# Nanobody mutations at a mixed polar and nonpolar site on an oxidoreductase

The site on this oxidoreductase from Pseudomonadota posed a mixed chemical problem. Its helices and loops placed aliphatic, aromatic and proline side chains among charged residues and exposed backbone, so a binder had to cover nonpolar surface without stranding polar groups. All structures and binding effects described here were computed, and none was measured.

Target sequence: MERQVCVVTGSSSGIGAATARLFASRGWNVVVNYSREAAPAEAVAAECRALGAEVLVVKANVAEDADCRALAAAVDAKWGRCDVLVNNAGTTKFVHVRNFDGLDAADFQRIYGVNVVGAFQMVRAFTPLLKKHPGSGVVNISSIAAATGLGSCLAYAASKGALNTLTMSLARALGPEVRVNAIAPGLVETPWLQNGMGAEKYAAGVEAYKVRSALADIILPEDIATTAWYLGVDARKTTGEVLLVDAGTKVPPP

Starting nanobody (VHH) sequence: EVQLVESGGGLVQAGGSLRLSCAASGFTFSESTVGWYRQAPGKQRVVVASIFSGGSARYSNSVKGRFTISRDNAKNTVYLQMNSLKPEDTAVYYCAKGDDDSIVDYFLLNAYWGQGTQVTVSS

Predicted complex (target, then binder):
């Protein structure tokens, strides 16, 4: 039986790693992608192989069009298919939203280049492979920051708003062959947030999130991975949607 | 403009009680989630309690069973009844409003804040 293929950008840790592992555990072959450090990506690849998957580990900066095209060529050469593309690669800067002097134009351009342009470049590069088989899906990892205007910084929030609009536009352009959806996570337990905020601020934020959310909890990377599977694989009649996974911060208890 | 004014802080002996008040204006209080946070010297500002628009309340583990948050929508006021106070409760206490129409960013503490009221618990 020919295995289906999932490409997950930014999959050396966090949401991306959990997503790669989940697809591997369900009988798929996976691409693990990193931009800077190979060792975490190779560790994720080893886990996916232990789950029975074939794995490509590919260094690529999604902000670089040539890297996106080379990644698509490698997947084409190895498997000749891509059934789900998860655009999880992202970047930010941890700057309080009231600290305007903490952001410059270059910060906006850099963040937009990865979070928005990178997602577009990956979709463009993979469109021929995505169109080969019916029911193919794209899942963009957005954020609740797109809805709230809050988050790690203003530039990040703006980029995730743009990604939501891009999701709708790509859904229009790639239907009927390819579905395109986004996930908007709330607070996800990841090393990325812990490292960016520091341990004390992170722990305080987790407690505050639990106190205010309807489910009284934060989100695990595995919760997002399961949602990526649903949108990419099972949700045959859903395209152009942004699915909020926030433990109920948008709908606080009465 | 959103305004939150805390009062009721002071010096109290361990085991004692205080009641904090926060007068709110500049927004639809009855439809808003409001809460209390505190900041001990040299520490991060942390949640104490939240009360939702319908009156449901949530508490941090460190104060659960000792503190009670309440609201009076007619007076646009949120209260914090603090019983069985410990020296560890010593902090500046802040009233806060989150954005109930959207998801609040708890990491960056972007909520509207009052000026704070000092609570000092002596042993």
């Amino acid at each position: 039986m020919e295995r289906q293929v999932c490409v997950v950008t930014g999959s050396s840790s966090g949401i991306g790693a959990a997503t790669a592992r989940l697809f591997a555990s369900r009988g798929w072959n996976v691409v693990v992608n990193y931009s800077r450090e190979a060792a975490p990506a190779e560790a994720v690849a080893a886990e996916c192989r232990a789950l029975g998957a074939e794995v490509l580990v590919v260094k690529a900066n999604v902000a670089e069009d040539a890297d996106c095209r080379a990644l698509a060529a490698a997947v084409d050469a190895k498997w000749g298919r891509c059934d789900v593309l998860v655009n999880n690669a992202g970047t930010t800067k941890f700057v309080h939203v009231r600290n305007f002097d903490g952001l410059d134009a270059a910060d906006f351009q850099r963040i937009y280049g990865v979070n928005v342009v990178g997602a577009f470049q990956m979709v463009r590069a993979f469109t021929p492979l995505l169109k080969k088989h019916p029911g193919s899906g794209v899942v963009n990892i957005s954020s609740i920051a797109a809805a709230t205007g809050l988050g790690s910084c203003l530039a990040y929030a703006a980029s995730k708003g743009a990604l939501n609009t891009l999701t709708m536009s790509l859904a229009r352009a790639l239907g009927p062959e390819v579905r395109v959806n986004a996930i908007a996570p709330g607070l996800v337990e990841t090393p990325w947030l812990q490292n960016g905020m520091g341990a004390e601020k992170y722990a305080a934020g987790v407690e505050a999130y639990k106190v205010r959310s309807a489910l009284a909890d934060i989100i695990l990377p595995e919760d997002i991975a399961t949602t990526a599977w649903y949108l990419g694989v099972d949700a045959r009649k859903t395209t152009g949607e942004v699915l909020l996974v926030d433990a109920g911060t948008k709908v606080p208890p009465p | 403009e959103v305004q939150l004014v805390e009062s009721g802080g002071g010096l109290v002996q361990a085991g004692g009680s205080l009641r904090l008040s926060c007068a709110a204006s500049g927004f639809t209080f009855s439809e808003s989630t409001v809460g209390w946070y505190r900041q001990a010297p040299g520490k991060q500002r942390v949640v104490v309690a939240s009360i939702f628009s319908g009156g449901s309340a949530r508490y941090s583990n460190s104060v659960k069973g000792r503190f009670t948050i309440s609201r009076d929508n007619a007076k646009n006021t949120v209260y914090l009844q603090m019983n069985s106070l410990k020296p560890e409760d010593t902090a500046v206490y802040y009233c806060a409003k989150g954005d109930d129409d959207s998801i609040v960013d708890y990491f960056l503490l972007n909520a509207y804040w009052g000026q704070g009221t000092q609570v000092t618990v002596s042993s």

Residues were numbered sequentially along each chain, not by an antibody scheme. Each candidate was made from, and compared with, the best nanobody up to that point, called the template.

## Gly54 to Phe and Ile103 to Ser

Mutating Gly54 to Phe in CDR2 and Ile103 to Ser in CDR3 was predicted to impair binding, and the template was kept. Gly54 had grazed target Pro254, while Ile103 had rested against target Ile144, Thr148, Thr249 and Lys250. The candidate could not be placed reliably. Either lost nonpolar contact or added bulk could have been responsible.

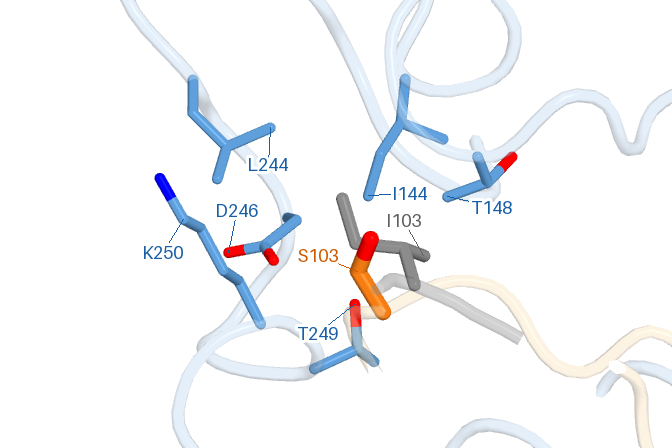
Ile103 to Ser near target Ile144, Thr148, Thr249 and Lys250, with the old side chain gray, the new one orange and target residues blue. In every panel, a dashed line is a polar contact in that particular model; the discussion ignores those that don't recur across predictions.

## Leu109 to Glu

The CDR3 mutation Leu109 to Glu ranked higher and entered the template. Leucine had only brushed target His96, whereas glutamate settled against it, suggesting that a polar side chain suited this spot. Binder Val104 also gained contact with target Leu150, while binder Ile103 left target Thr148.

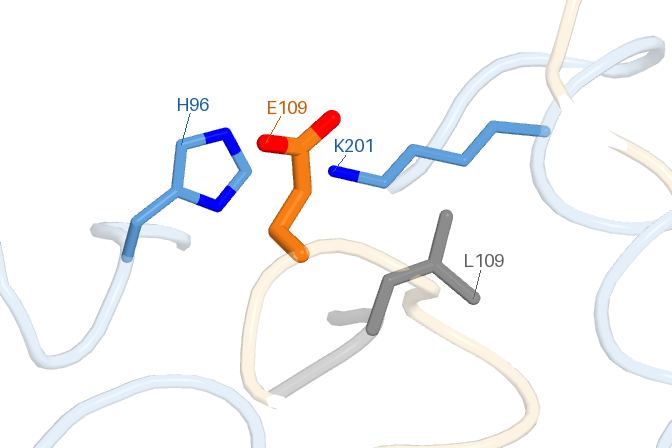
Leu109 to Glu beside target His96 and Lys201.

## Thr33 to Leu

With Thr33 to Leu in CDR1, predicted binding was weaker, so threonine stayed. It had lightly touched target Arg212 and Pro252. The candidate's pose was uncertain, but the larger leucine may have lacked room, or the hydroxyl may have been missed.

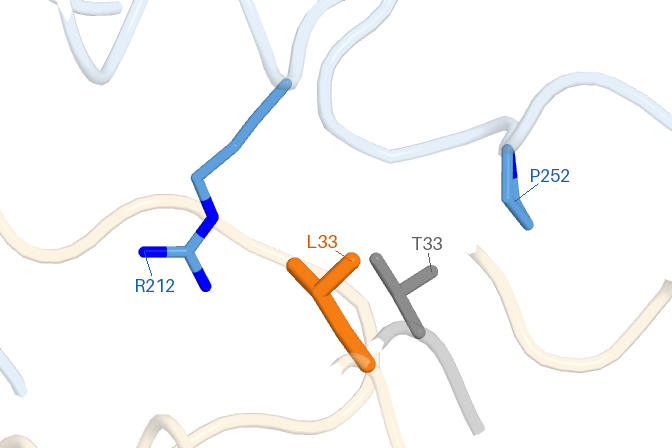
Thr33 to Leu beside target Arg212 and Pro252.

## Arg58 to Lys and Leu108 to Ile

The candidate carrying Arg58 to Lys in CDR2 and Leu108 to Ile in CDR3 ranked far lower and was dropped. Arg58 had hydrogen-bonded to the target backbone at Val211, Ser213 and Ala214, and Leu108 had skimmed target Ala204 and Ala208. No dependable pose emerged. Lysine keeps the charge but probably could not span that backbone as arginine's broad guanidinium group had, although the isoleucine may also have contributed.

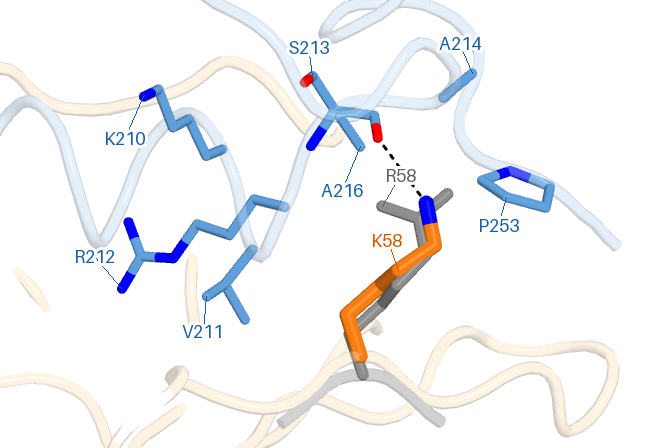
Arg58 to Lys near target Val211, Ser213 and Ala214.

## Ile103 to Asn and Tyr106 to Asp

The modelled interaction got weaker with Ile103 to Asn and Tyr106 to Asp, and neither CDR3 mutation was kept. Ile103 had contacted target Ile144, and Tyr106 had lain against target Leu187, Met197 and Gly205. Neither replacement held a consistent contact, suggesting that short polar groups were a poor match for this largely nonpolar surface.

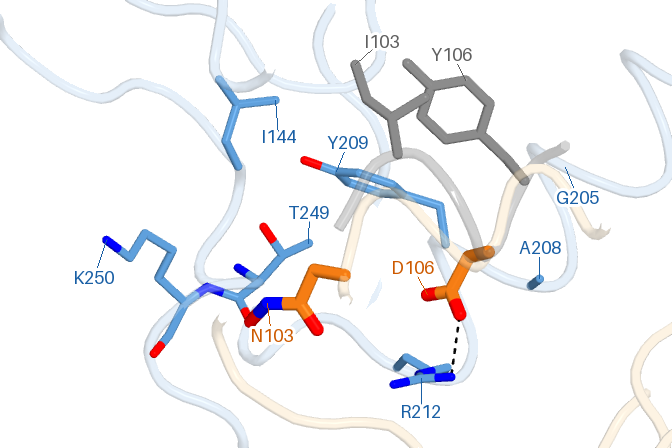
Ile103 to Asn and Tyr106 to Asp, with target Ile144, Gly205 and Tyr209.

## Tyr59 to Glu and Asp100 to Asn

Tyr59 to Glu in CDR2 and Asp100 to Asn in CDR3 left predicted binding about the same, and the template stood. Position 59 stayed in marginal contact with target Val211, while position 100 lost a faint contact with target Thr249. Both appeared peripheral, and contact shifts at binder Arg58, Ile103 and Val104 brought no net benefit.

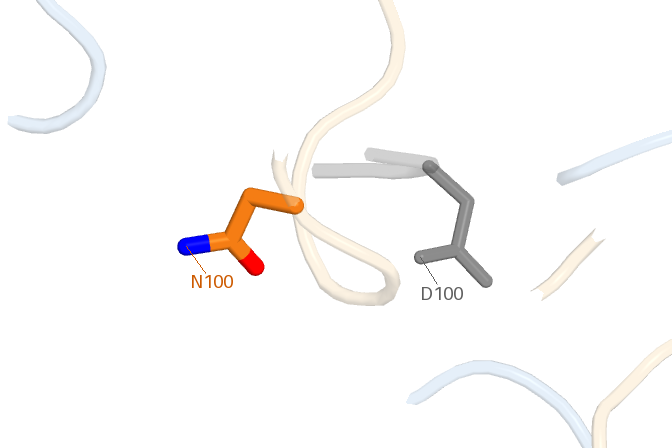
Asp100 to Asn, with the old binder laid onto the new pose and no target residue close enough to draw.

## Asp99 to Tyr and Ser102 to Asn

Asp99 to Tyr and Ser102 to Asn, both in CDR3, were together predicted to improve binding and were carried forward. The old residues had made only glancing contacts. Tyr99 now lay against target Arg98 and Leu150, while Asn102 met target Pro252 and used its own backbone to hydrogen-bond to target Arg212. Neighbouring loop contacts also rearranged. Closer engagement of the loop plausibly explained the gain, though neither mutation could be credited alone.

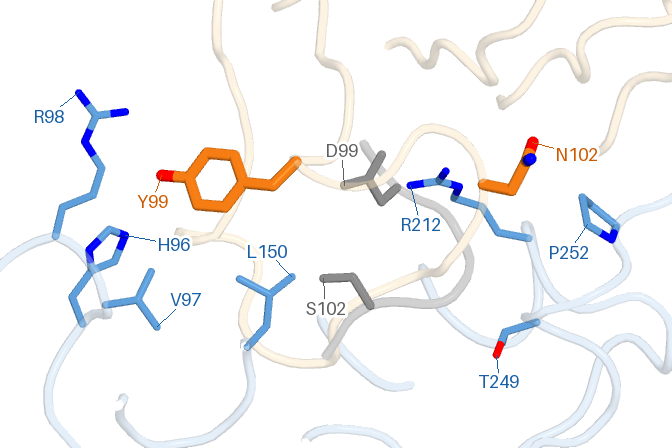
Asp99 to Tyr and Ser102 to Asn near target Arg98, Leu150, Arg212 and Pro252, with the old binder laid onto the new pose.

## Phe52 to Trp and Tyr99 to Arg

With Phe52 to Trp in CDR2 and Tyr99 to Arg in CDR3, the candidate was more likely to bind, by the model, and became the template. Tryptophan kept the contacts with target Arg212 and Pro253, though not Pro252. Arg99 gave up tyrosine's packing and put a positive charge near target Arg98, normally a liability.

These contacts did not readily explain the gain. The broader ring may have helped, as may new contacts from binder Val46, Ser56 and Ser60 to target Ala204, Pro253 and Glu207, respectively, although some CDR3 contacts were lost.

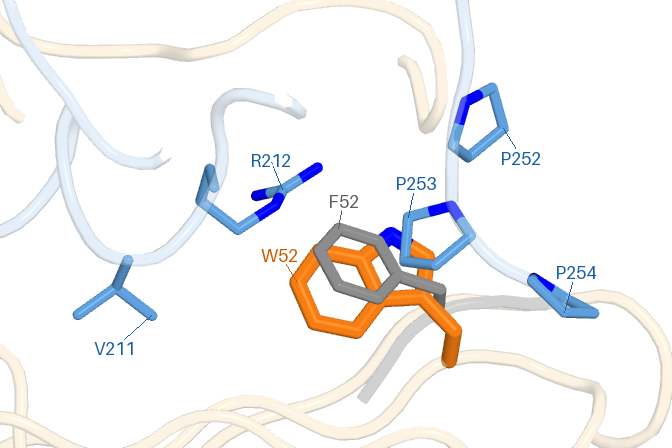
Phe52 to Trp beside target Arg212, Pro252 and Pro253.

## Trp52 to Met and Ser56 to Phe

Predicted binding was far weaker after Trp52 to Met and Ser56 to Phe, and this CDR2 pair was discarded. Trp52 had covered target Arg212 and Pro253, while Ser56 had hydrogen-bonded to the backbone of target Pro254 through both its hydroxyl and its main chain. The model found no convincing placement, perhaps because the flat ring, the small hydrogen-bonding side chain or both were needed.

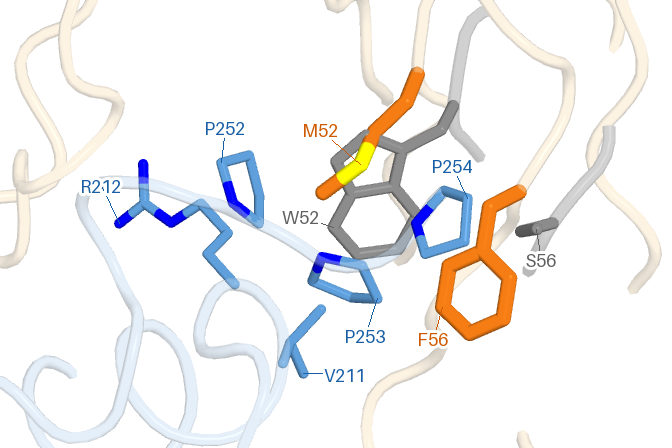
Trp52 to Met and Ser56 to Phe, with target Arg212, Pro253 and Pro254.

## Asn102 to Asp and Leu108 to Ile

Combining Asn102 to Asp with Leu108 to Ile was predicted to impair binding greatly, leaving the template unchanged. Position 102 still grazed target Thr249, but position 108 loosened against target Ala204. Elsewhere, the binder lost hydrogen bonds to target Glu207 and Arg212, and its Phe107 left target Phe94. The new charge or altered branching may have shifted CDR3. Leu108 to Ile had now appeared in two large predicted losses, but never alone.

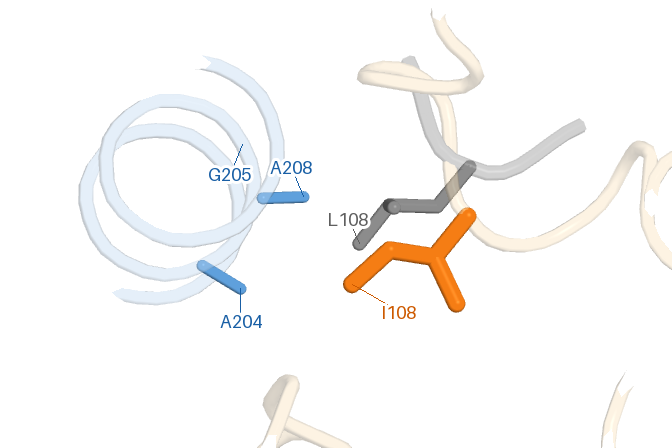
Leu108 to Ile beside target Ala204, Gly205 and Ala208.

## Glu109 to Leu and Asn110 to Phe

Glu109 to Leu and Asn110 to Phe in CDR3 made the modelled interaction much weaker and were not retained. In the template, Glu109 had formed a salt bridge with target Lys201 and hydrogen bonds with target Val97 and Arg98, while Asn110 had touched target Leu150. The replacements offered only packing, against target His96, Val97 and Leu150, which apparently did not make up for the lost polar bonds.

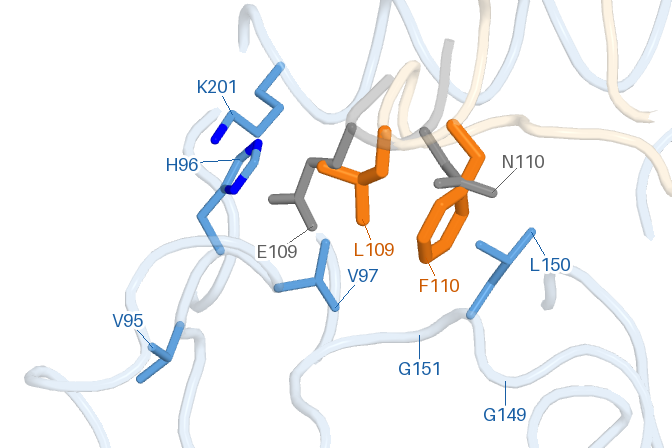
Glu109 to Leu and Asn110 to Phe among target His96, Val97, Leu150 and Lys201.

## Gly98 to Pro

Gly98 to Pro, at the start of CDR3, gave stronger predicted binding and was adopted. Glycine had made no persistent contact and proline only just reached target Arg212, so contacts explained little. Proline restricts the backbone and may have steadied the loop.

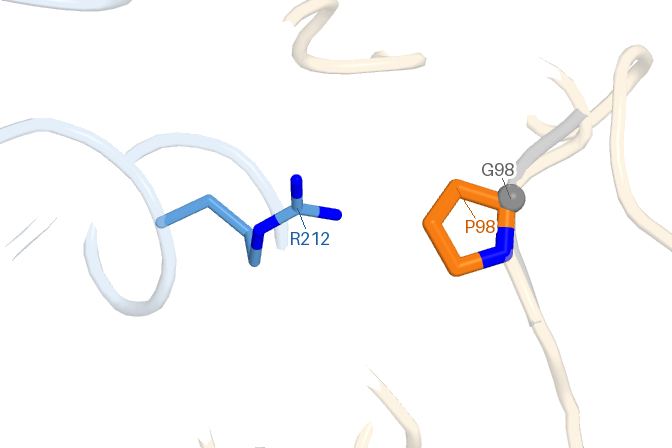
Gly98 to Pro near target Arg212.

## Tyr106 to Phe

The Tyr106 to Phe candidate ranked lower, and tyrosine remained. Both rings contacted target Leu187, Gly205 and Tyr209. Elsewhere, binder Glu109 lost its hydrogen bond to the backbone of target Val97, while binder Asp105 gained contact with target Leu150. The hydroxyl seemed to matter, perhaps indirectly, since no bonding partner was evident.

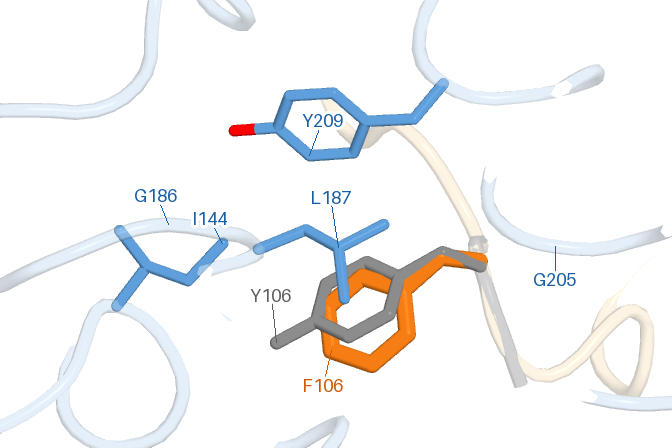
Tyr106 to Phe among target Leu187, Gly205 and Tyr209.

## Gly55 to Ala and Ser56 to Gly

By the model, Gly55 to Ala with Ser56 to Gly in CDR2 made binding less likely, and the pair was set aside. Position 55 lost a slight contact with target Pro254. Gly56 preserved the main-chain hydrogen bond to that proline but lost serine's side-chain bond and its contact with target Pro253. Those losses were a plausible cause, although alanine may also have strained the turn.

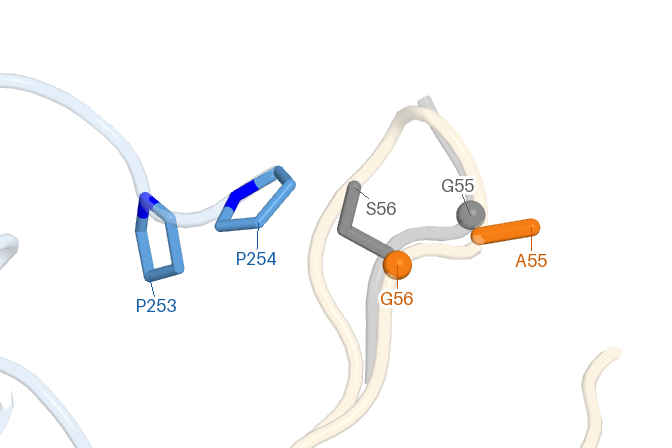
Gly55 to Ala and Ser56 to Gly beside target Pro253 and Pro254.

## Thr33 to Ser and Asn110 to Asp

The modelled interaction got stronger with Thr33 to Ser and Asn110 to Asp, and both joined the template. Serine hydrogen-bonded to target Arg212, which threonine had merely brushed. Asp110 kept the contact with target Leu150 and turned a hydrogen bond with target Arg98 into a salt bridge. Binder Asp101 also gained a salt bridge with target Arg212, while binder Ser56 moved off target Pro253. Better pairing of the target's arginines probably underlay the joint gain.

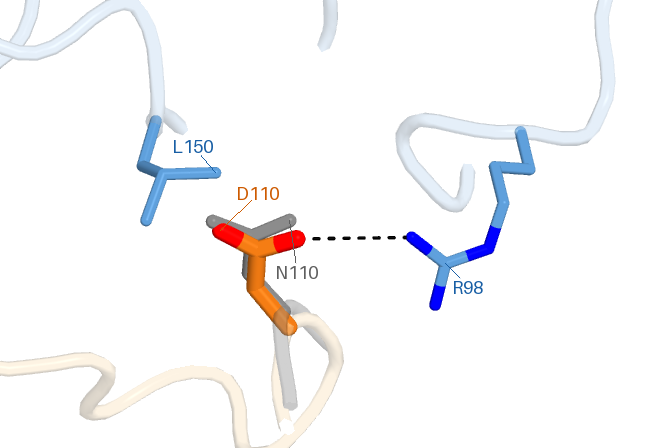
Asn110 to Asp beside target Arg98 and Leu150.

## Asn102 to Tyr

Asn102 to Tyr ranked about level with the template and was not taken up. Asparagine had lightly touched target Thr249, Lys250 and Pro252. Tyrosine sat more firmly against that proline, but extra packing here apparently added little.

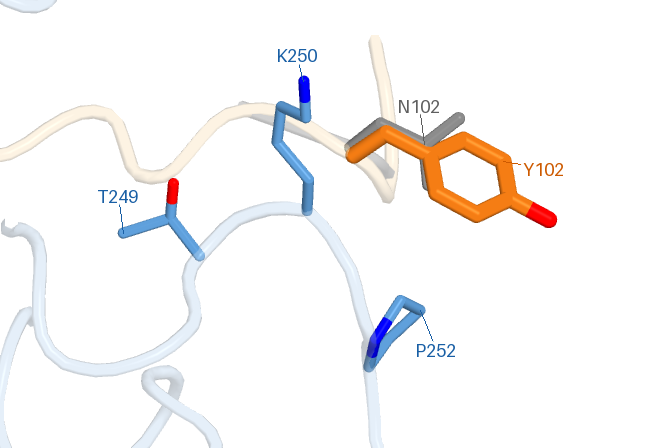
Asn102 to Tyr near target Thr249, Lys250 and Pro252.

## The final design and the preferences of the site

The best design was the template formed by adding Thr33 to Ser and Asn110 to Asp. It also carried Phe52 to Trp, Gly98 to Pro, Asp99 to Arg, Ser102 to Asn and Leu109 to Glu. It ranked far above the start, and its interface was predicted with confidence.

Final sequence: EVQLVESGGGLVQAGGSLRLSCAASGFTFSESSVGWYRQAPGKQRVVVASIWSGGSARYSNSVKGRFTISRDNAKNTVYLQMNSLKPEDTAVYYCAKPRDDNIVDYFLEDAYWGQGTQVTVSS

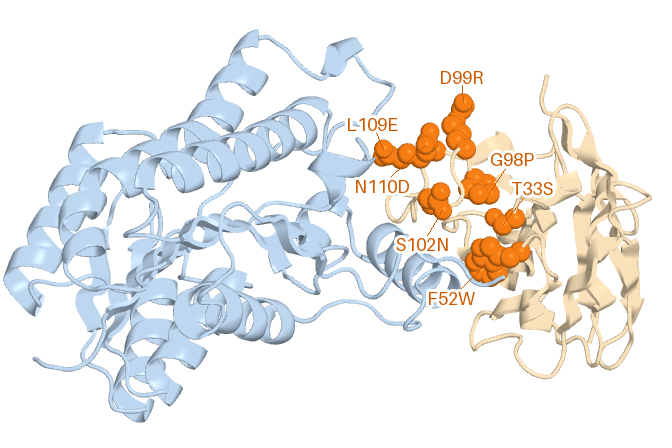
The final complex, with the target pale blue, the binder pale orange and side chains that differ from the start as orange spheres.

The predictions favored a nonpolar middle in CDR3. Binder Ile103 met target Thr148 and Leu150, and binder Tyr106, preferred over phenylalanine, lay against target Leu187 and Tyr209. Binder Val104, Phe107 and Leu108 extended this surface, and framework Gln44, Val46 and Val47 lined a target helix, though none of these was tested alone.

Around that core, the predictions favored matched polar groups: binder Glu109 facing target Lys201, binder Asp110 facing target Arg98, and binder Asp101 and a small Ser33 facing target Arg212. In CDR2, they favored an aromatic ring at position 52, with Ser56 and Arg58 bonding to exposed target backbone. Proline was preferred to glycine at binder position 98.

The changes to avoid, by the model, were short polar residues in the nonpolar core, hydrophobic residues at binder positions 109 and 110, added bulk at 33 or 56, and loss of the ring at 52 or the hydroxyl at 56, although most of this evidence came from paired mutations. Even conservative swaps warranted caution, since Arg58 to Lys and Leu108 to Ile appeared only in candidates with far weaker predicted binding.